The target is a ubiquitin-like domain-containing protein from Actinomycetes.

Target sequence: MATADVQEQEGGDGDKPTRPGHLVVQVHNEDIGGPPFTVDGGPGEKLSKIIEAVYLKLGLEPKPTDRLTCLATGEDVRQYGDMHLRDYASGKCSALVWTFARDTGGARA

Starting binder sequence: SKQLEKEIRANQKTAKMYLLRRRKAKRAYRRSKKKGKDVKKLEKKIKSLDSIIEMKEKVNEELIRQLN

Folding the sequences together gives this model.
Amino acid sequence: MATADVQEQEGGDGDKPTRPGHLVVQVHNEDIGGPPFTVDGGPGEKLSKIIEAVYLKLGLEPKPTDRLTCLATGEDVRQYGDMHLRDYASGKCSALVWTFARDTGGARA
Amino acid sequence: SKQLEKEIRANQKTAKMYLLRRRKAKRAYRRSKKKGKDVKKLEKKIKSLDSIIEMKEKVNEELIRQLN
Repeated sequence: MATADVQEQEGGDGDKPTRPGHLVVQVHNEDIGGPPFTVDGGPGEKLSKIIEAVYLKLGLEPKPTDRLTCLATGEDVRQYGDMHLRDYASGKCSALVWTFARDTGGARA
Repeated sequence: SKQLEKEIRANQKTAKMYLLRRRKAKRAYRRSKKKGKDVKKLEKKIKSLDSIIEMKEKVNEELIRQLN
């Protein structure tokens, strides 16, 4: 999962490798399934910017009832928008794998 | 680290819930198929649950790797 950065030649987003020093967030869309996509960011970037980039790739406008959660913990990530990505990864969601759900009500667990 | 150990336990706990949901979905699939009903949504749900369960196993391995 976090090893997804290591394998990181994803087809969905790019022709470029992840930049040195950047962290990669992998996102699974529970509503449609299929392969995950990624968003990368600098370690000093605010999580709110990463979340914004996730919604851009989803092609959706955020709704309060969405669930965007750390896969391991089940915690919604949007409460941590003011944390820097490095601090979020070390203190809240070490593997940087998230899930998104809107239409199915999501699997909370 | 304490954070990694906490995440490993949480990941294992939440994985159990996905396994239970998959079992329930598979039972619903079998019942609907016997009745000749459309099972396409249940197939999609089972595939999504399979993918999430597989990913949680990979996350467990990664968290253990980071701990060591």

All structures and binding outcomes here are computational predictions, not measurements.

The first variant carries A10->K in the binder's first helix, where alanine only grazes the target's A72 and T73. The predicted change in binding is a large decrease. The binder shifts position, and the lysine finds no lasting partner. A long, charged side chain may be hard to accommodate beside this uncharged stretch of loop. The starting design remains the baseline.

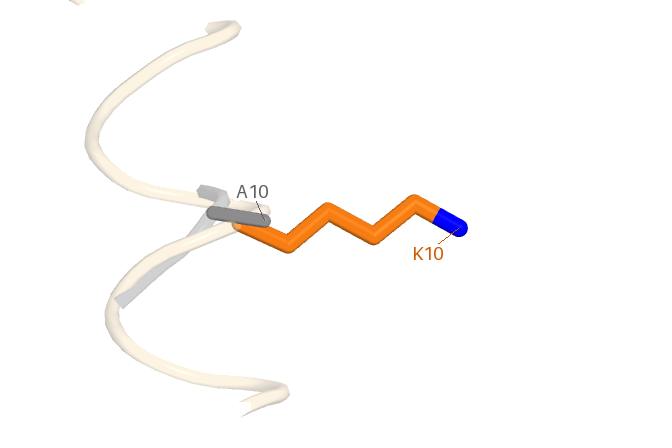
A10->K, with the old binder laid onto the new pose and the old side chain gray and the new one orange; target residues, blue in the close-ups, are too distant to appear here. These views use one predicted model apiece and draw its polar contacts as dashes; some don't hold up in repeat predictions, and the text doesn't count them.

L4->V shortens a binder side chain that makes only glancing contact with the target's S94. The mutation is expected to leave binding about as it is. Valine brushes S94 just as leucine does, suggesting that little depends on this side chain. The baseline keeps L4.

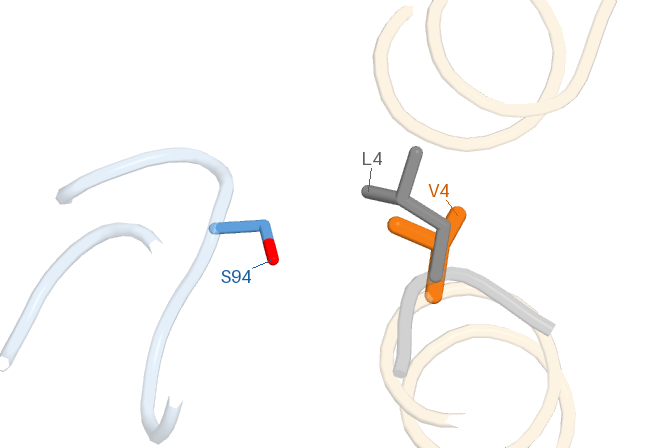
L4->V beside the target's S94.

S48->R, in the binder's second helix, replaces a serine that hydrogen-bonds to the backbone of the target's E30. The prediction calls this variant better. Arginine keeps that bond and also lies against the target's E30 and D31. Its reach probably adds useful contact, and its positive charge suits an acidic loop, although no salt bridge appears. This variant becomes the baseline.

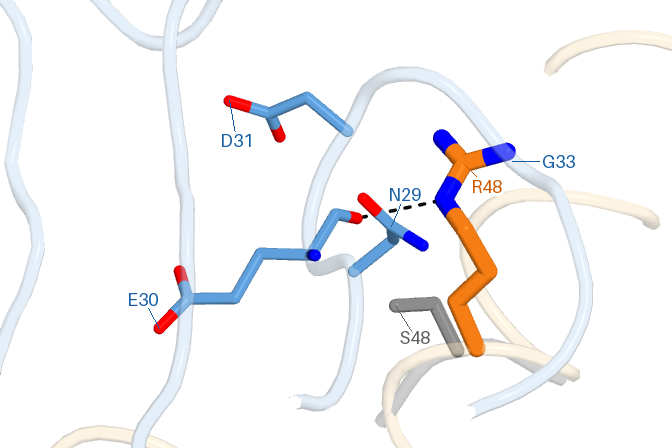
S48->R with the target's N29, E30, D31 and G33.

K56->L and V59->Y come together in the second helix. The binder's K56 rests on the target's L71 and hydrogen-bonds to its backbone, while V59 sits against the target's A95 and V97. Computationally, this variant binds far less favorably than the baseline. It has no reliable placement on the target. Leucine cannot make lysine's side-chain hydrogen bond, and tyrosine may be too large for valine's space, but either could be responsible. Neither is kept.

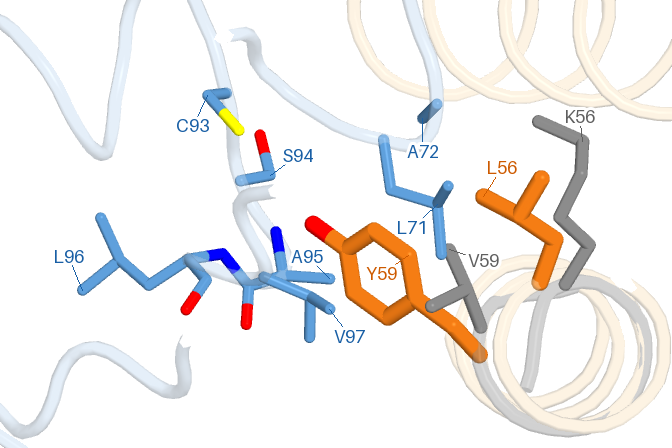
V59->Y and K56->L, laid onto the baseline pose, near the target's L71, A72 and C93 through V97.

E7->D shortens a first-helix glutamate that lies against the target's C93 and S94 and hydrogen-bonds to both the backbone and side chain of S94. The variant is likely a much poorer binder than the baseline. Aspartate preserves the charge and the hydrogen bonds but loses the packing. Glutamate's extra methylene therefore seems to matter, letting the side chain nestle against the loop while its tip bonds to S94. E7 stays.

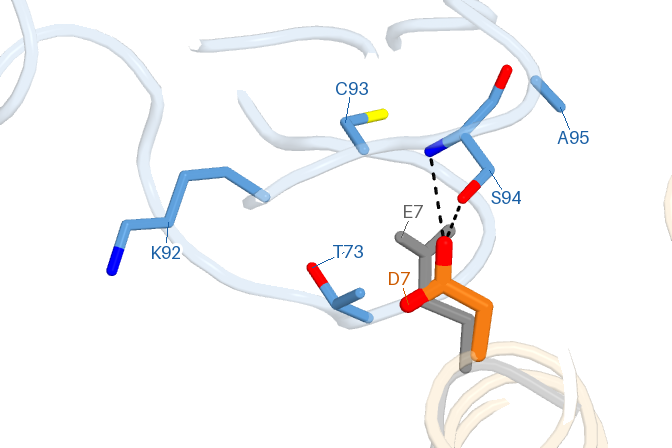
E7->D with the target's T73 and K92 through A95.

The next variant pairs E7->Q with M55->N. The binder's E7 grips the target's C93 and S94, and its M55 lies across the target's H28, L71 and V97. Predicted binding falls sharply. The model cannot settle on a bound arrangement. Glutamine keeps glutamate's length but removes its charge, while asparagine puts a short polar group on a largely hydrophobic patch. Both are plausible liabilities, and this pairing cannot separate them. Both are dropped.

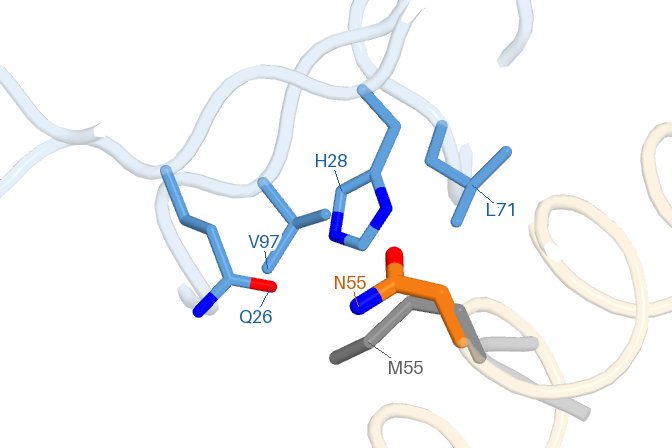
M55->N, laid onto the baseline pose, with the target's Q26, H28, L71 and V97.

E7->T changes only the binder's glutamate, with its packing on the target's C93 and S94 and its hydrogen bonds to S94. The mutation is predicted to weaken binding greatly. No dependable complex emerges. Threonine can form hydrogen bonds, but its hydroxyl sits close to the helix and probably cannot reach where the carboxylate does. The baseline is unchanged.

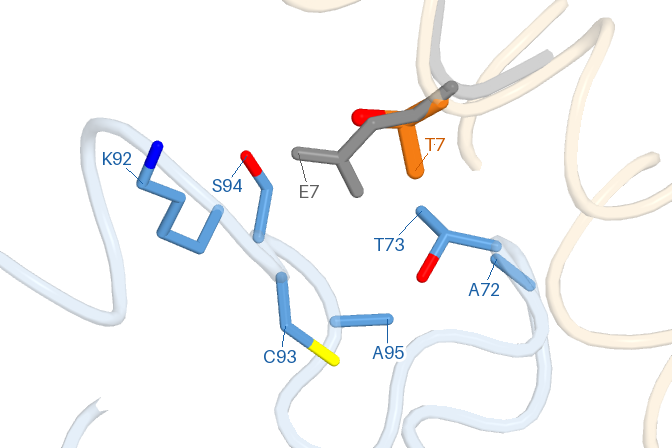
E7->T, laid onto the baseline pose, near the target's A72, T73 and K92 through A95.

M55->F substitutes an aromatic ring for the binder's methionine on the target's H28, L71 and V97. The computed verdict is much worse. The binder moves, phenylalanine holds no consistent contact, and the binder's Y18 loses its packing on the target's L71. Hydrophobicity alone is apparently insufficient: a flexible methionine can follow a surface that a broad, rigid ring may not fit. M55 stays.

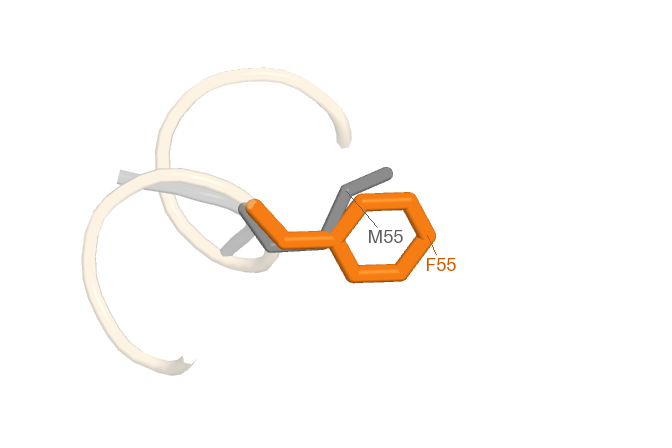
M55->F, with the old binder laid onto the new pose and no target residue near enough to draw.

A10->F and Y18->L both alter the first helix. The binder's A10 skims the target's A72 and T73, while Y18 hydrogen-bonds to the target's E30 and leans on E30 and L71. In the model, this variant compares very unfavorably with the baseline. Phenylalanine does pack against the target's A72, T73 and G74, but the binder shifts, leaving L18 just brushing the target's A107 and R108. The binder's E7 and T14 pick up packing, while hydrogen bonds disappear from its Q3 to the target's G91 and from its N11 and T14 to the target's A72. Added bulk at 10, the lost hydroxyl at 18, or both may displace the helix. Neither mutation is kept.

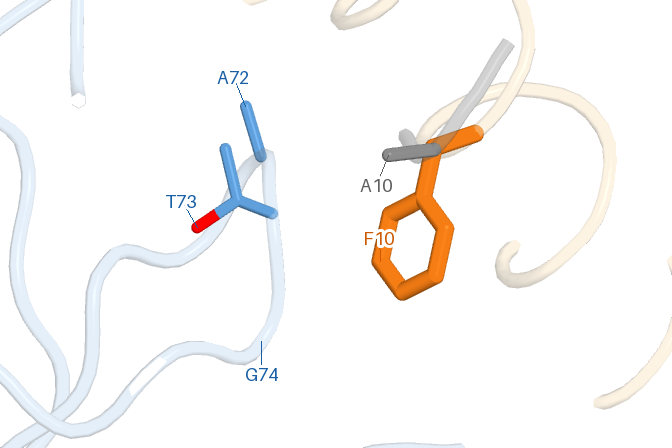
A10->F with the target's A72, T73 and G74.

I52->K replaces a second-helix isoleucine that rests against the target's E30. This is likely a far weaker binder than the baseline. Its position on the target becomes uncertain. Lysine might seem a natural partner for glutamate, but glutamate also has a nonpolar stem. Isoleucine probably supplies a compact surface there that a flexible, charged side chain cannot replace. I52 stays.

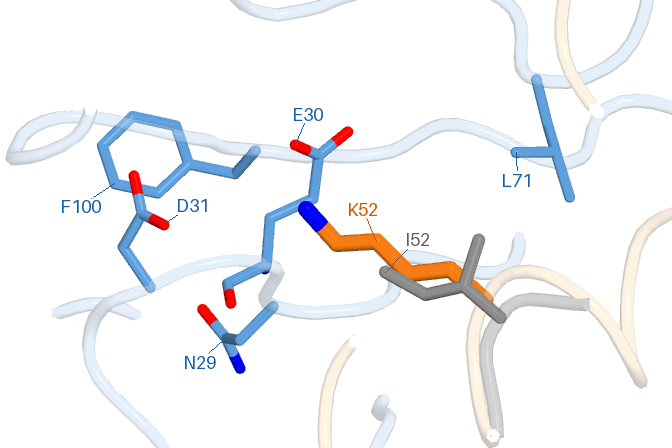
I52->K, laid onto the baseline pose, with the target's N29, E30, D31, L71 and F100.

E7->I puts a hydrocarbon side chain where the binder's glutamate touches the target's C93 and hydrogen-bonds to S94. The expected effect is a large drop in binding. No convincing bound structure is found. Isoleucine cannot make side-chain hydrogen bonds, and its branched shape may also fit poorly. Together with the aspartate result, this suggests that the site needs both polar bonding and packing. The mutation is discarded.

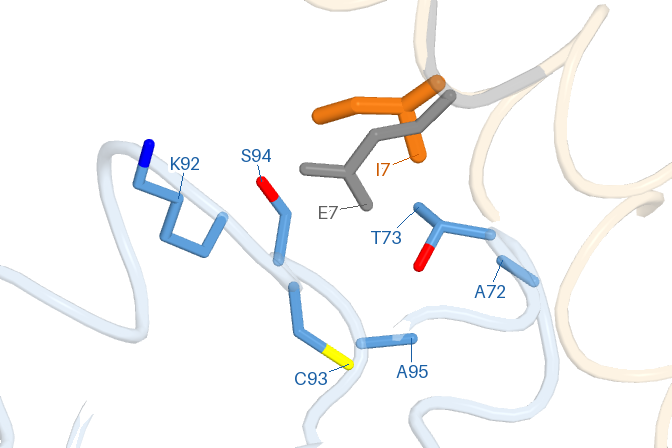
E7->I, laid onto the baseline pose, near the target's A72, T73 and K92 through A95.

L4->S and A10->M change two lightly engaged binder residues, L4 beside the target's S94 and A10 beside its A72 and T73. Together they are predicted to leave binding roughly unchanged. Serine still grazes S94, and methionine settles against T73. The binder's E7 gains contact with the target's T73 and its R48 with the target's G33, while Y18 loses the target's L71. Position 10 can apparently hold a longer side chain that is flexible and uncharged, though with no net benefit in this pairing. The baseline stands.

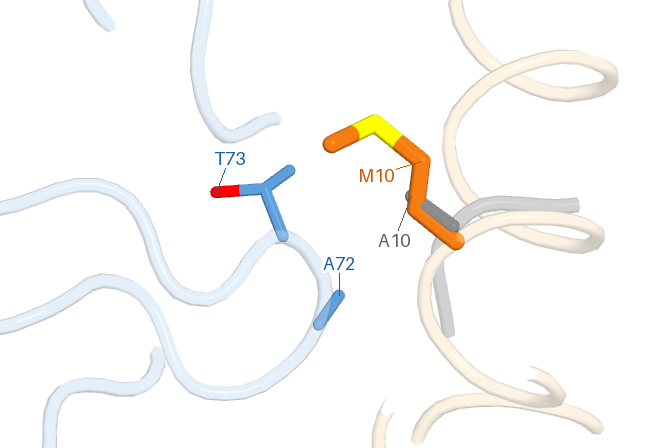
A10->M with the target's A72 and T73.

E7->N swaps the binder's glutamate, which packs against the target's C93 and S94 and bonds to S94, for an amide. The prediction rates this far worse. The binder has no well-defined docking position. Asparagine shares aspartate's short reach and also lacks its charge, so it probably reproduces even less of what glutamate does. E7 is retained.

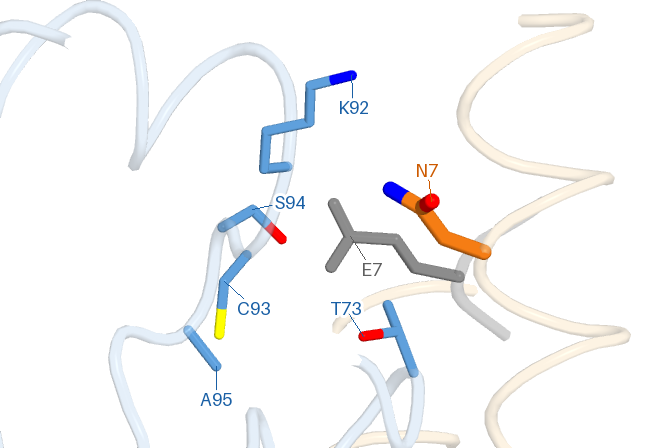
E7->N with the target's T73 and K92 through A95.

N11->G removes the side chain of a binder residue that packs against the target's A72 and shares a backbone-to-backbone hydrogen bond with it. Computationally, the variant binds comparably to the baseline. Glycine loses the packing but keeps the bond, which needs no side chain. Elsewhere, the binder's E7 gains contact with the target's T73, and its K56 loses the hydrogen bond to the target's L71. The asparagine side chain seems dispensable, but without a gain the baseline keeps it.

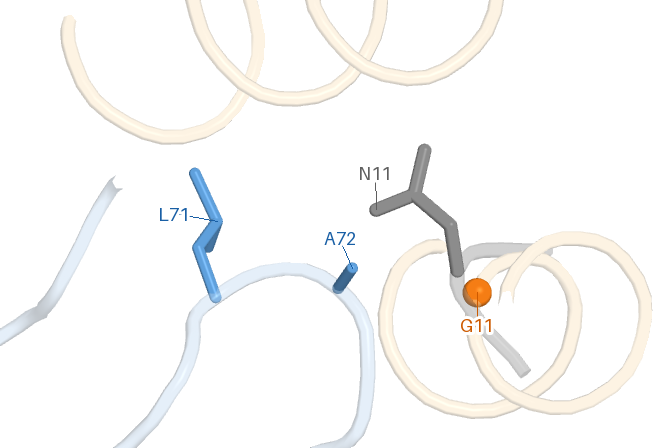
N11->G with the target's L71 and A72.

Q12->K and Q66->R each add a positive charge to the binder. Q12 has no persistent target contact, while Q66, near the end of the second helix, hydrogen-bonds to the backbone of the target's S94. The variant is likely a better binder than the baseline. K12 still has no regular partner, and R66 keeps the same bond, so the contacts do not explain the gain. Extra positive charge may suit this acidic target, but neither mutation can be credited alone. Both enter the baseline.

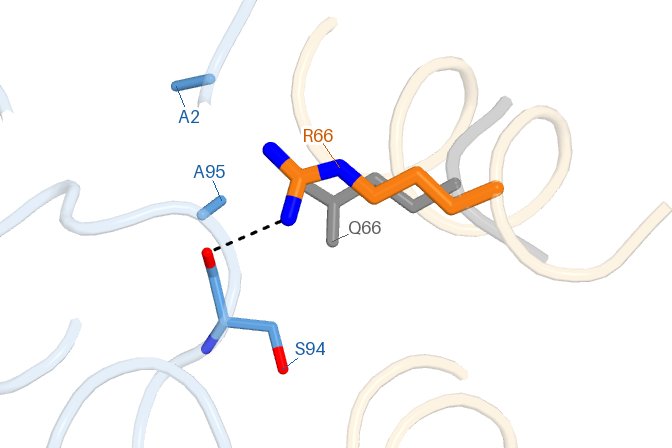
Q66->R with the target's A2, S94 and A95.

R48->G removes a binder arginine that, in the current baseline, packs on the target's D31 and I32 and hydrogen-bonds to the backbone of D31 and G33. Predicted binding increases. Glycine only skims the target's N29, E30 and G33, but other contacts rearrange. The binder's K44 now lies against the target's I32, and its Y18 leaves the target's E30 to hydrogen-bond with T99. The binder's R21 also approaches the target's R67, a potentially unfavorable pairing of like charges. Arginine may improve on serine through direct contact, while glycine offers a different advantage, room for the loop to settle against neighboring binder residues. This variant becomes the baseline.

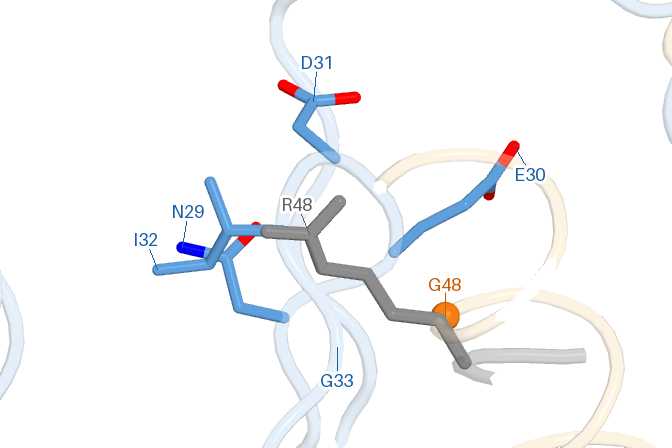
R48->G with the target's loop from N29 through G33.

M55->L exchanges the binder's methionine on the target's H28, L71 and V97 for a branched side chain of similar size. The mutation is predicted to weaken binding. Leucine touches the same residues, but the binder's S51 loses its hydrogen bond to the target's H28, and its V59 loses contact with the target's A95. Branching may change how the second helix sits, a milder version of the shape problem inferred for phenylalanine. M55 stays.

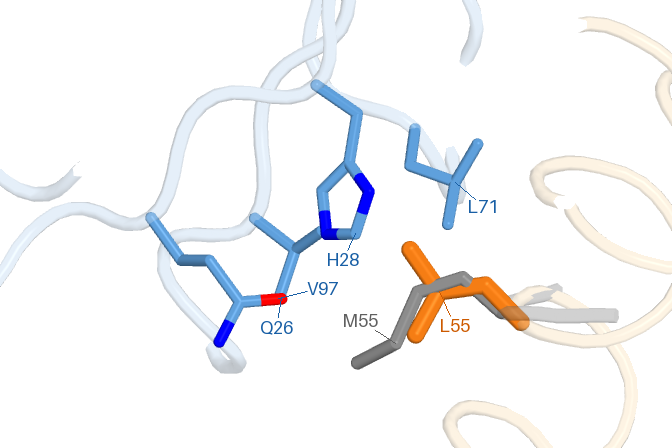
M55->L with the target's Q26, H28, L71 and V97.

A10->M and G48->S enlarge two binder residues with only light contacts, A10 to the target's A72 and T73 and G48 to its N29, E30 and G33. The computed call is worse. Methionine packs on T73, and serine lies against E30 and hydrogen-bonds to the backbone of N29 and I32. However, the binder's K44, S51 and V59 lose their contacts with the target's I32, H28 and L71, respectively. Since M10 is tolerated alongside S4, serine crowding the loop is the likelier cause, though this variant does not isolate it. Neither is kept.

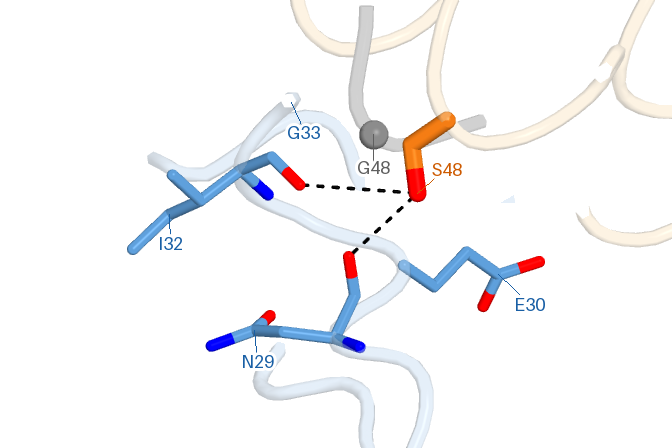
G48->S with the target's N29, E30, I32 and G33.

The best design overall carries Q12->K, S48->G and Q66->R. It is predicted to bind far better than the starting design, with a confidently modelled interface.

Final binder sequence: SKQLEKEIRANKKTAKMYLLRRRKAKRAYRRSKKKGKDVKKLEKKIKGLDSIIEMKEKVNEELIRRLN

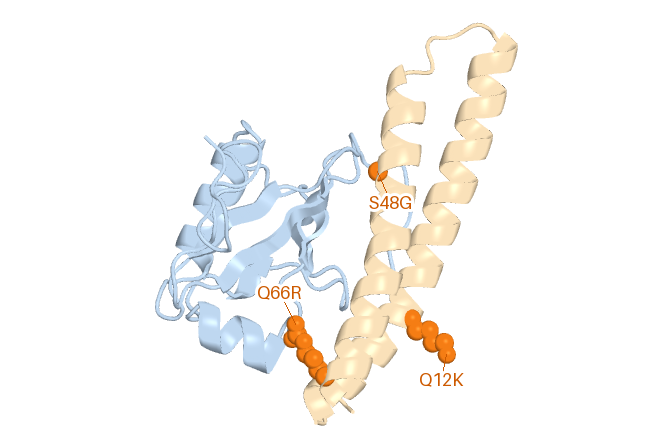
The final complex, with the target pale blue, the binder pale orange and side chains that differ from the start shown as orange spheres.

The predictions favor a binder that holds the target's G91 to S94 loop with glutamate at position 7, supported by hydrogen bonds from the binder's Q3 and R66. Shorter or nonpolar replacements for E7 fare badly. On the target's H28, L71, A95 and V97 surface, they favor flexible methionine at binder position 55 over leucine or phenylalanine. The binder's K56 and V59 sit alongside it and are best preserved, though they are tested only as a pair.

At the target's acidic loop, the predictions favor isoleucine over lysine at binder position 52 and glycine at 48. Charge pairing comes from the binder's R21, with the target's E30, and K45, with E30 and D31. The binder's Y18 and S51 add hydrogen bonds to the target's T99 and H28, and the K12 and R66 pair is favored for reasons the contacts leave open.

Binder positions 4 and 11 appear tolerant, with 11 holding the target's A72 through its backbone. The changes to avoid are lysine at 10, the combination of F10 and L18, and substitutions that gain a local contact while unseating the helix around them.